Engineer: The site we are looking at poses a mixed problem. The target's helices offer a greasy surface of L81, L84, L113, L124, M127 and I131, but charged residues surround it: D85, D114 and D135 on one hand, R67, R130 and R132 on the other. Beside it lies a strand patch with V62, V64 and V69. A binder has to cover the nonpolar part without stranding those charges. The target is a cyclic nucleotide-binding domain-containing protein from Actinomycetota, and the binder is an 88-residue minibinder.

Target sequence: MAARTRELDLGDIWLFSACSAGQLRTIRRQVEEVTVPAGKVLVEEGTVGREFFFIVEGTATVKVGGRKVATLGPGNYFGELSLLDHKPRSATVASDTDMVLLVLDQRRFNGLLDELPTLAHKLLAAMAQRIREADAKAVN
Starting binder: MKYFRKLLEKVVRSMREVVDFAQRYKKNKEDLPKSVEKKKKEIRKYFKEIFKDNDVEDPEELLDELEDAFDILARIVLKDPDAAYLFI

This is the structural model for those sequences.
Amino acid sequence: MAARTRELDLGDIWLFSACSAGQLRTIRRQVEEVTVPAGKVLVEEGTVGREFFFIVEGTATVKVGGRKVATLGPGNYFGELSLLDHKPRSATVASDTDMVLLVLDQRRFNGLLDELPTLAHKLLAAMAQRIREADAKAVN
Amino acid sequence: MKYFRKLLEKVVRSMREVVDFAQRYKKNKEDLPKSVEKKKKEIRKYFKEIFKDNDVEDPEELLDELEDAFDILARIVLKDPDAAYLFI
Repeated sequence: MAARTRELDLGDIWLFSACSAGQLRTIRRQVEEVTVPAGKVLVEEGTVGREFFFIVEGTATVKVGGRKVATLGPGNYFGELSLLDHKPRSATVASDTDMVLLVLDQRRFNGLLDELPTLAHKLLAAMAQRIREADAKAVN
Repeated sequence: MKYFRKLLEKVVRSMREVVDFAQRYKKNKEDLPKSVEKKKKEIRKYFKEIFKDNDVEDPEELLDELEDAFDILARIVLKDPDAAYLFI
């Protein structure tokens, strides 16, 4: 067992919650656990990204045109859209604190989506929910 | 059969296009409501064709949620174009 991380139960993460034990083993083999220091740019606005990120620990700031628009924390994910439509990133994401992330590159992300229909369904639902949550904040 | 990834890709591209339409609406006086409605119809048709071709139960509830999200997305981006960060 790695000293810096406790064993992460991927099945407890909502995005992977409907996966079988065999599917979770496949996901574990594909994700890379990465630590980054505070102040690191993870995703840069205007570039075409090759990586999907899930936050395990720490927080990150989202900026558009240099203006802070959101903070992301554990349980949030980002970066998937550029992998799906191959368009430039719409915002910059940089770490506020030291962070622990799960990372998937383009090839592994596509492979998991092809093998795990549940993941695609959950991503669709999560996008709809994220939009609804943003609307609630805008009204208030 | 890799139809779920293709569905996800189609939805993401359509949402990106709705964001683009909304951001240009103030500059170019495009007909945003018609553009959004066109995308919603394309998505519903695409889902039903794929699900019919694969003998999968119709995902009406998910489609309704997604179509509602398209309307909300356009409204949010019109008020704050930077809200497009929701799709990073």

Analyst: Everything here, structures and binding effects alike, is computed; none of it is a laboratory measurement. In the starting model, binder helices 1 and 3 cover the target's helices, while helix 4 and the chain end reach the strands.

Engineer: Take F4Q/R5K/A84Q/Y85W first, two substitutions at the start of helix 1 and two in helix 4. What do the old residues do?

Analyst: F4 packs on the target's P117 and A120. R5 packs on N110 and L113 and forms a salt bridge with D114. A84 gives a backbone hydrogen bond to S90, and Y85 lies on V62, V69 and A70. The variant ranks higher than the starting design and becomes the current lead. The Q4 side chain now hydrogen-bonds to the backbone of L113, L116, L119 and A120, K5 loses the D114 salt bridge, Q84 adds packing on S90, and W85 covers the same strand residues as Y85. A larger aromatic face on that nonpolar patch may help, but the four changes come together and can't be ranked among themselves.

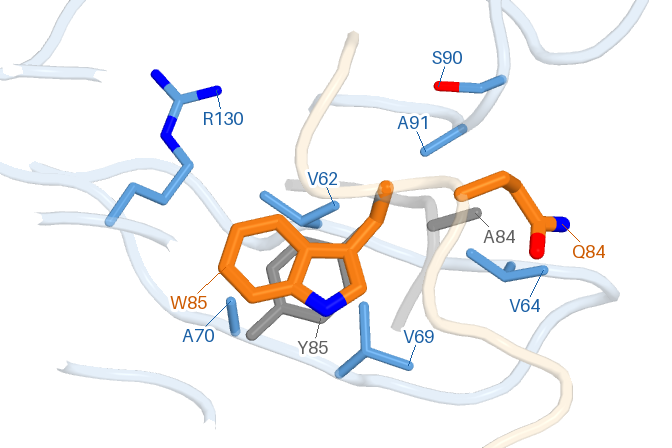
Y85W and A84Q near target residues V62, V64, V69, A70, S90, A91 and R130, with the old side chains gray, the new ones orange and the target's residues blue. These views use one predicted model apiece and draw its polar contacts as dashes; the description keeps to bonds found in a majority of the models.

Engineer: Next is K5M, alone on helix 1. Does the lysine's charge matter there?

Analyst: In the current lead, K5 packs on N110 and L113 with no salt bridge. Predicted affinity is essentially unchanged, so the lead stays. M5 leaves N110, keeps L113 and reaches L84 and F109. With no charge pair to lose, a flexible nonpolar chain probably serves about as well as lysine.

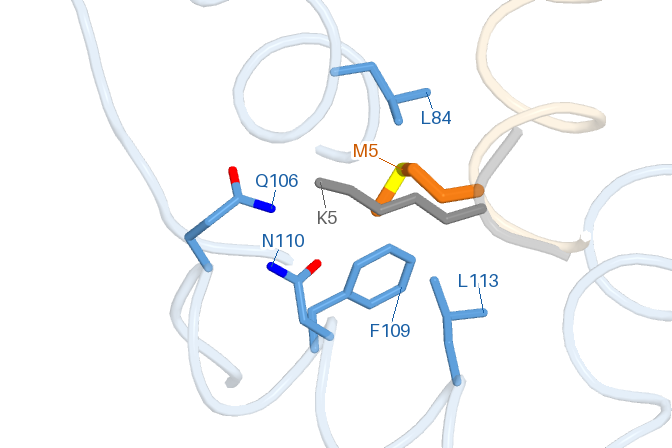
K5M near target residues L84, Q106, F109, N110 and L113.

Engineer: And Y3H/L66N/R75A/F87I, spread over helices 1, 3 and 4?

Analyst: Y3 only grazes P117. L66 packs on L124, R75 pairs with D135, and F87 sits on L81, M127 and I131 while its backbone bonds to S90. This variant ranks far lower, and the lead is kept. The model no longer settles on a reliable binding arrangement, so there are no new contacts to read. Placing a polar asparagine against L124 is one plausible cause, though the bundle hides each share.

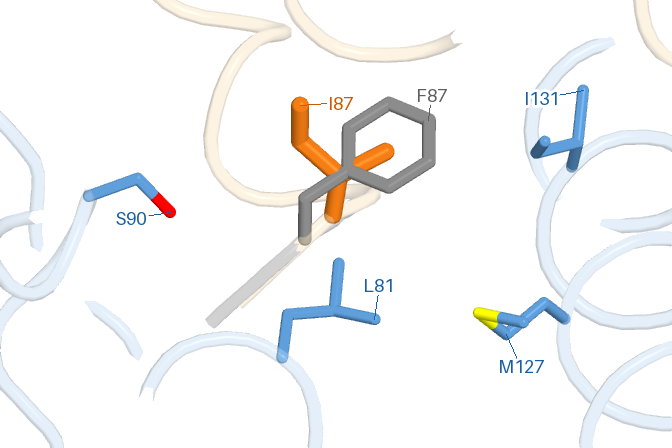
F87I near target residues L81, S90, M127 and I131.

Engineer: What about Q4Y/V11M/R16E on helix 1, joined with F47V on helix 2?

Analyst: Q4 holds its backbone hydrogen bonds and packs on P117 and A120. V11 and F47 both touch L124, and R16 forms a salt bridge with D85 while packing on K87. The variant is expected to hurt binding badly, and the lead stands. Again the predicted arrangement is too uncertain to interpret. R16E would set a negative charge against the target's D85, a likely contributor, but not one that is isolated here.

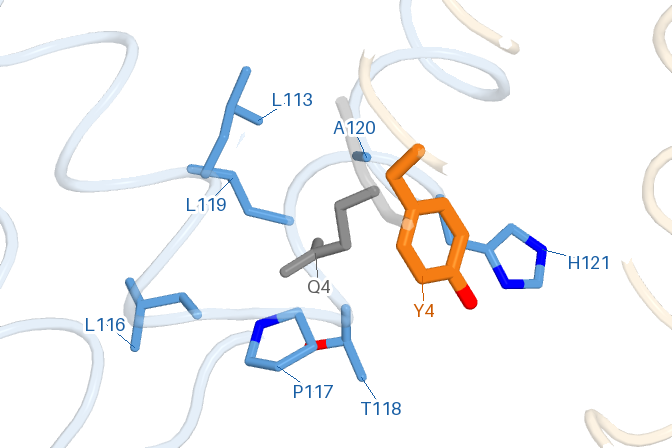
Q4Y near target residues L113, L116, P117, T118, L119, A120 and H121.

Engineer: Then M1F/F51L/I76S/I88A, which touches both chain ends and helices 2 and 3.

Analyst: M1 brushes L113 and D114, F51 packs on H121, and I76 packs on A134 and D135. I88 fills a space between V62, F78 and V93, with a backbone bond to S90. In silico, the variant underperforms the current lead, which is retained. F1 merely brushes P117, L51 has no steady contact, S76 barely reaches D135, and A88 keeps only backbone bonds, to G79 and S90. Less nonpolar surface is the likely common thread, even though K5 gains a salt bridge with D114.

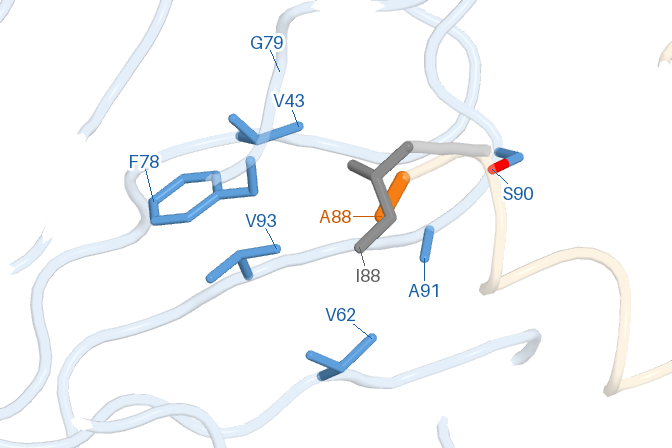
I88A near target residues V43, V62, F78, G79, S90, A91 and V93.

Engineer: How does Y3M/Q84T/L86Y/F87Q fare, with three of its substitutions in helix 4?

Analyst: Y3 makes only slight contact with P117. Q84 packs on S90 and bonds to it through its backbone. L86 packs on R130, I131 and A134, and F87 on L81, M127 and I131. Predicted affinity falls sharply, so nothing is carried forward. No dependable pose emerges. F87Q would put a polar amide among nonpolar side chains, which may be part of the trouble, but the other three changes can't be cleared.

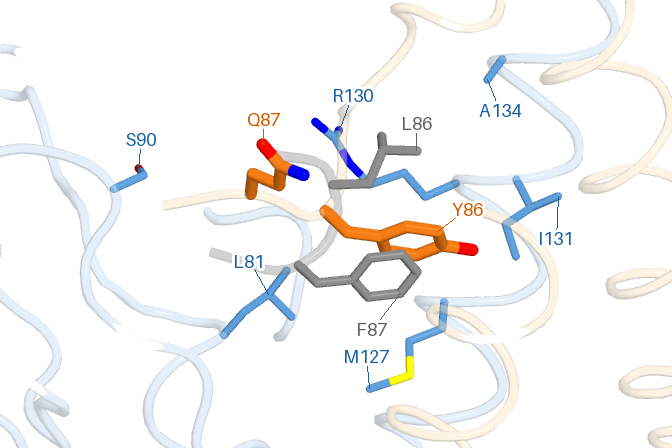
L86Y and F87Q near target residues L81, S90, M127, R130, I131 and A134.

Engineer: Now F87L, by itself.

Analyst: F87 packs on L81, M127 and I131, and its backbone bonds to S90. The variant outperforms the lead in silico and replaces it. Oddly, L87 packs on L81 alone, though the backbone bond remains. Elsewhere, the Q84 side chain now bonds to the backbone of S90 and Q84 packs on V64, I72 reaches R132, and Q4 loses its bonds to L113, L116 and L119. Leucine keeps the position nonpolar in a smaller form, but the contacts don't clearly explain the gain.

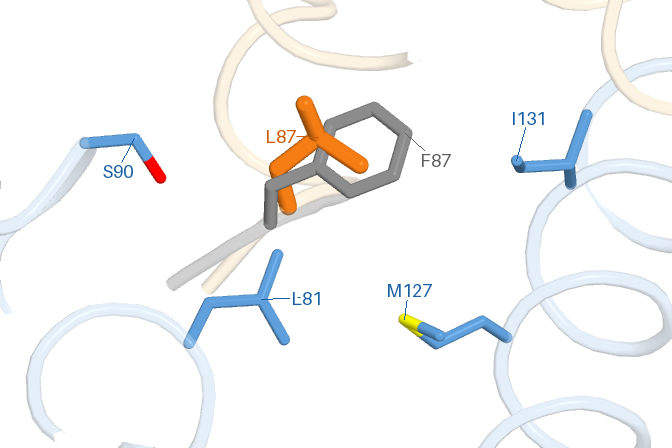
F87L near target residues L81, S90, M127 and I131.

Engineer: What does I88L do at the chain end?

Analyst: In the new lead, I88 packs on F78, A91 and V93, with backbone bonds to G79 and S90. The variant ranks level with the lead, which stays as it is. L88 keeps all of that and adds V62. The two side chains are alike in size and polarity, so the near tie is unsurprising.

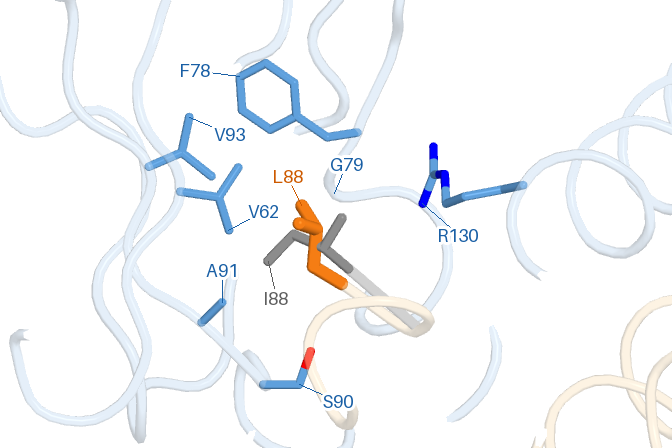
I88L near target residues V62, F78, G79, S90, A91, V93 and R130.

Engineer: And L66I, in helix 3?

Analyst: L66 packs on the target's L124. No real change in predicted affinity follows, and the lead holds. I66 makes the same contact, so either branched nonpolar chain seems to suit this spot.

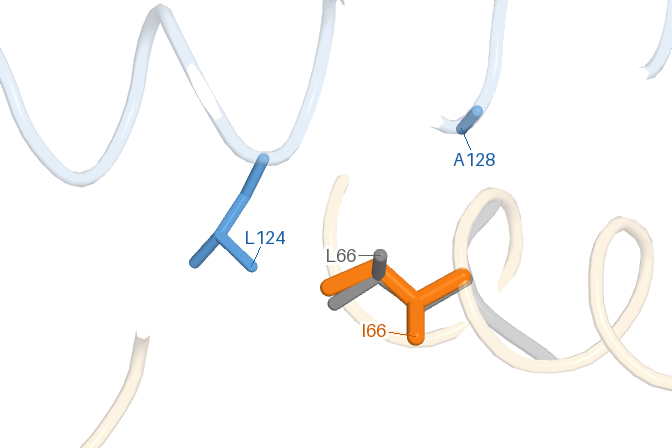
L66I near target residues L124 and A128.

Engineer: Consider M1R/E65Y/W85M/I88H.

Analyst: M1 grazes L113, D114 and P117, and E65 brushes A125, A128 and R132. W85 covers V62, V69 and A70, while I88 packs on F78, A91 and V93. The variant ranks lower than the lead, which is kept. Y65 gains packing on A125, A128, Q129 and R132 and a hydrogen bond to Q129, and R1 just reaches D114. Against that, M85 leaves the strand patch and only brushes R130, H88 trades its nonpolar contacts for S90, and the D80–R67 salt bridge disappears. Lost nonpolar cover at the strands probably outweighs the gains, but the split between 85 and 88 is unknown.

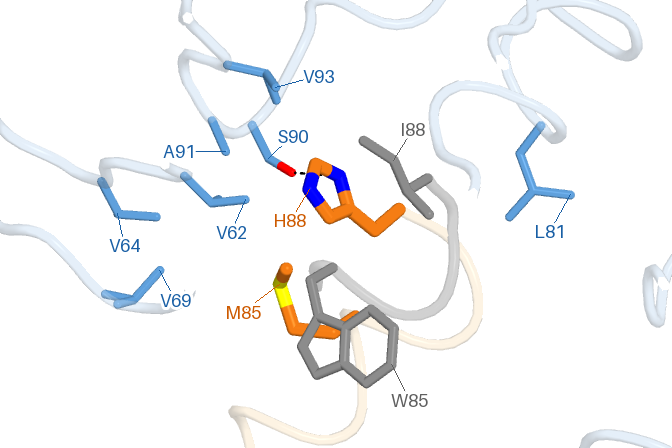
I88H and W85M near target residues V62, V64, V69, L81, S90, A91 and V93.

Engineer: D55P sits in a loop. Does it meet the target at all?

Analyst: D55 has no steady contact with it. The variant comes out about even with the lead, so the lead remains. P55 makes no contact either, though L7 now packs on L124. A position this remote probably has little direct say in binding.

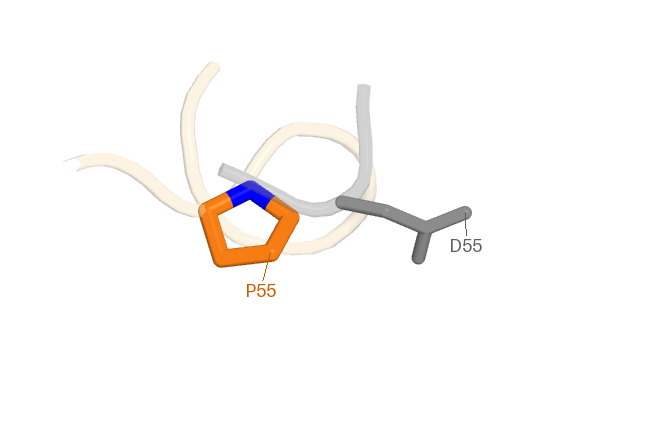
D55P in its loop, with no target residue close enough to be drawn.

Engineer: What of V12Q/R75A/L86E/I88Q?

Analyst: V12 packs on L81, L84, D85 and M127. R75 pairs with D135, L86 packs on R130 and A134, and I88 has its strand contacts. Predicted affinity is far lower, and the lead is untouched. The model offers no trustworthy placement to compare. V12Q would bring a polar group into a largely nonpolar pocket, a reasonable suspect among four.

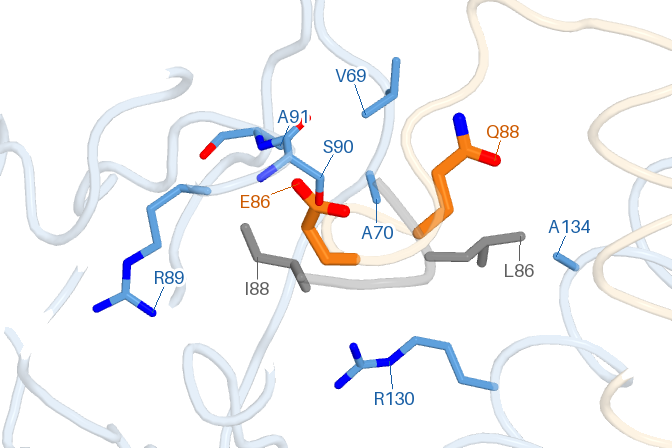
I88Q and L86E, laid onto the earlier design's pose, near target residues V69, A70, R89, S90, A91, R130 and A134.

Engineer: Position 4 again, this time as Q4M alone.

Analyst: In this lead, Q4 only skims P117 and A120. Predicted affinity stays about where it is, and Q4 is retained. M4 packs on P117, A120 and H121, while the D80–R67 salt bridge drops out of the model. The edge here seems to accept either a polar or a nonpolar chain.

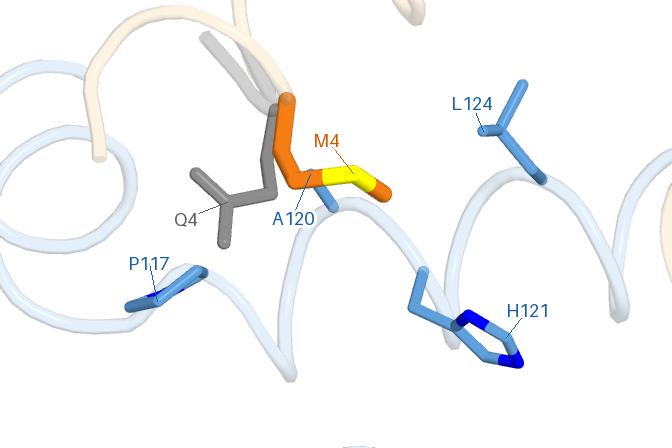
Q4M near target residues P117, A120, H121 and L124.

Engineer: And K5N/F47Y/E65D/L87S?

Analyst: K5 packs on L113, F47 and E65 make only light contact, with L124 and with A125, A128 and R132 respectively, and L87 packs on L81 with its backbone bond to S90. The variant ranks far lower, so the lead is unchanged. Yet N5 gains a hydrogen bond to D114, Y47 packs on and bonds to H121, and D65 forms a salt bridge with R132. S87 barely meets L81, and I88 loses V93 and its bond to G79. A small polar residue at 87 may cost nonpolar cover, but the contacts don't account for so large a drop.

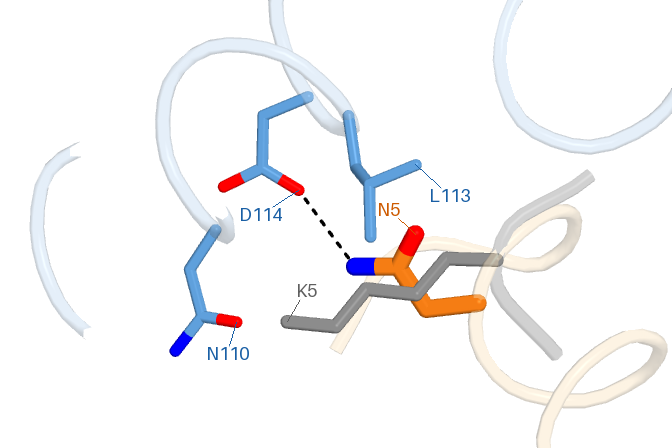
K5N near target residues N110, L113 and D114.

Engineer: D80E keeps the charge and only lengthens the side chain. What happens?

Analyst: D80, in the loop before helix 4, forms a salt bridge with R67. The substitution is expected to hurt, and D80 stays. E80 finds no steady contact, so the longer chain may fit the pairing poorly. That reading is tentative, because Q4M also loses this salt bridge without a drop in rank.

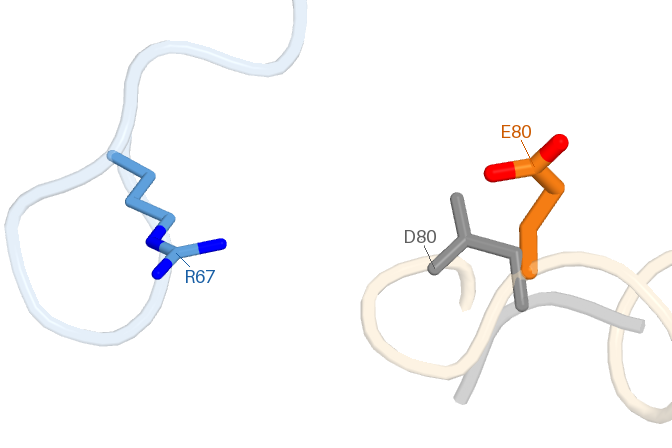
D80E near target residue R67.

Engineer: Then M1L/R75D/D82W/I88L.

Analyst: M1 grazes L113, D114 and P117. R75 pairs with D135, D82 pairs with R67 and packs on V64, and I88 has its usual strand contacts. The variant ranks lower than the lead. L1 just touches D114, W82 packs on V64, R67 and V69 without the salt bridge, and L88 adds V62. Since I88L alone is neutral, the loss probably lies elsewhere, and R75D, which sets like charges together at D135, is a fair candidate.

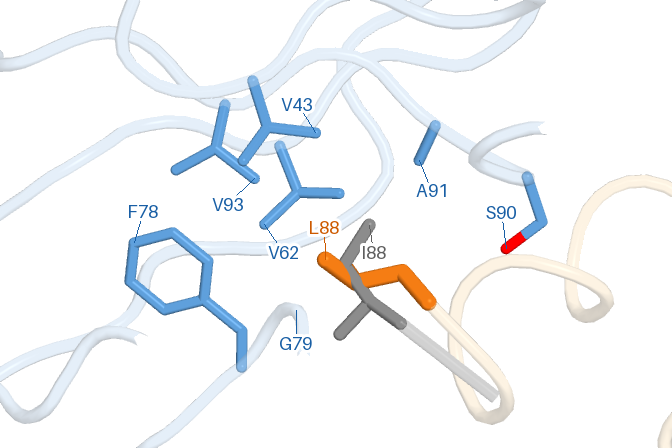
I88L near target residues V43, V62, F78, G79, S90, A91 and V93.

Engineer: Which design stands at the end?

Analyst: The one carrying F4Q/R5K/A84Q/Y85W/F87L, with predicted affinity far higher than the starting design's.

Final binder: MKYQKKLLEKVVRSMREVVDFAQRYKKNKEDLPKSVEKKKKEIRKYFKEIFKDNDVEDPEELLDELEDAFDILARIVLKDPDAQWLLI

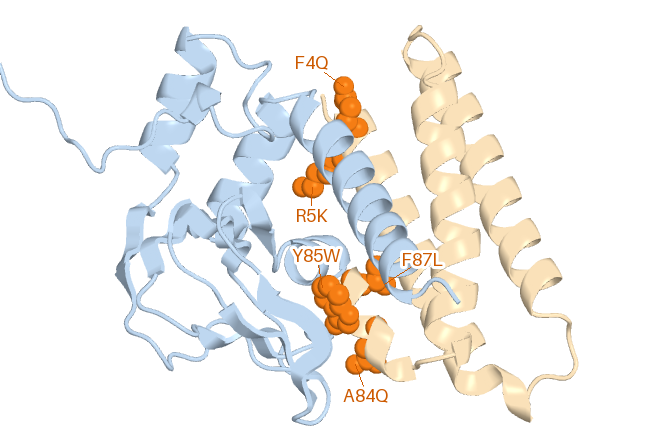
The whole final complex, with the target pale blue, the binder pale orange and the side chains that differ from the start as orange spheres.

Engineer: So what does this target want from a binder?

Analyst: The predictions favor a nonpolar core on helices 1 and 3: L8, V11, V12, M15, L62, L66, A69, I72 and L73, set against the target's L84, L113, L124 and I131. Position 66 accepts leucine or isoleucine. At 87, leucine is the clearest single gain over phenylalanine; isoleucine, glutamine and serine appear there only in losing bundles, so their own effects stay open. At 88, isoleucine and leucine are equivalent, while alanine, histidine and glutamine occur only in losing groups. An aromatic at 85 suits the strand patch, with tryptophan present in the best design.

Around that core, charge should complement the target: R16 toward D85, R75 toward D135, and D80 and D82 toward R67. Only D80E is tested alone, and it favors aspartate; the case for the others rests on contacts and mixed variants. Positions 4 and 5 tolerate methionine, so they are better places to explore. What the predictions advise against is polar groups in the nonpolar core and like charges facing each other, and they also show that a longer contact list doesn't guarantee a higher rank.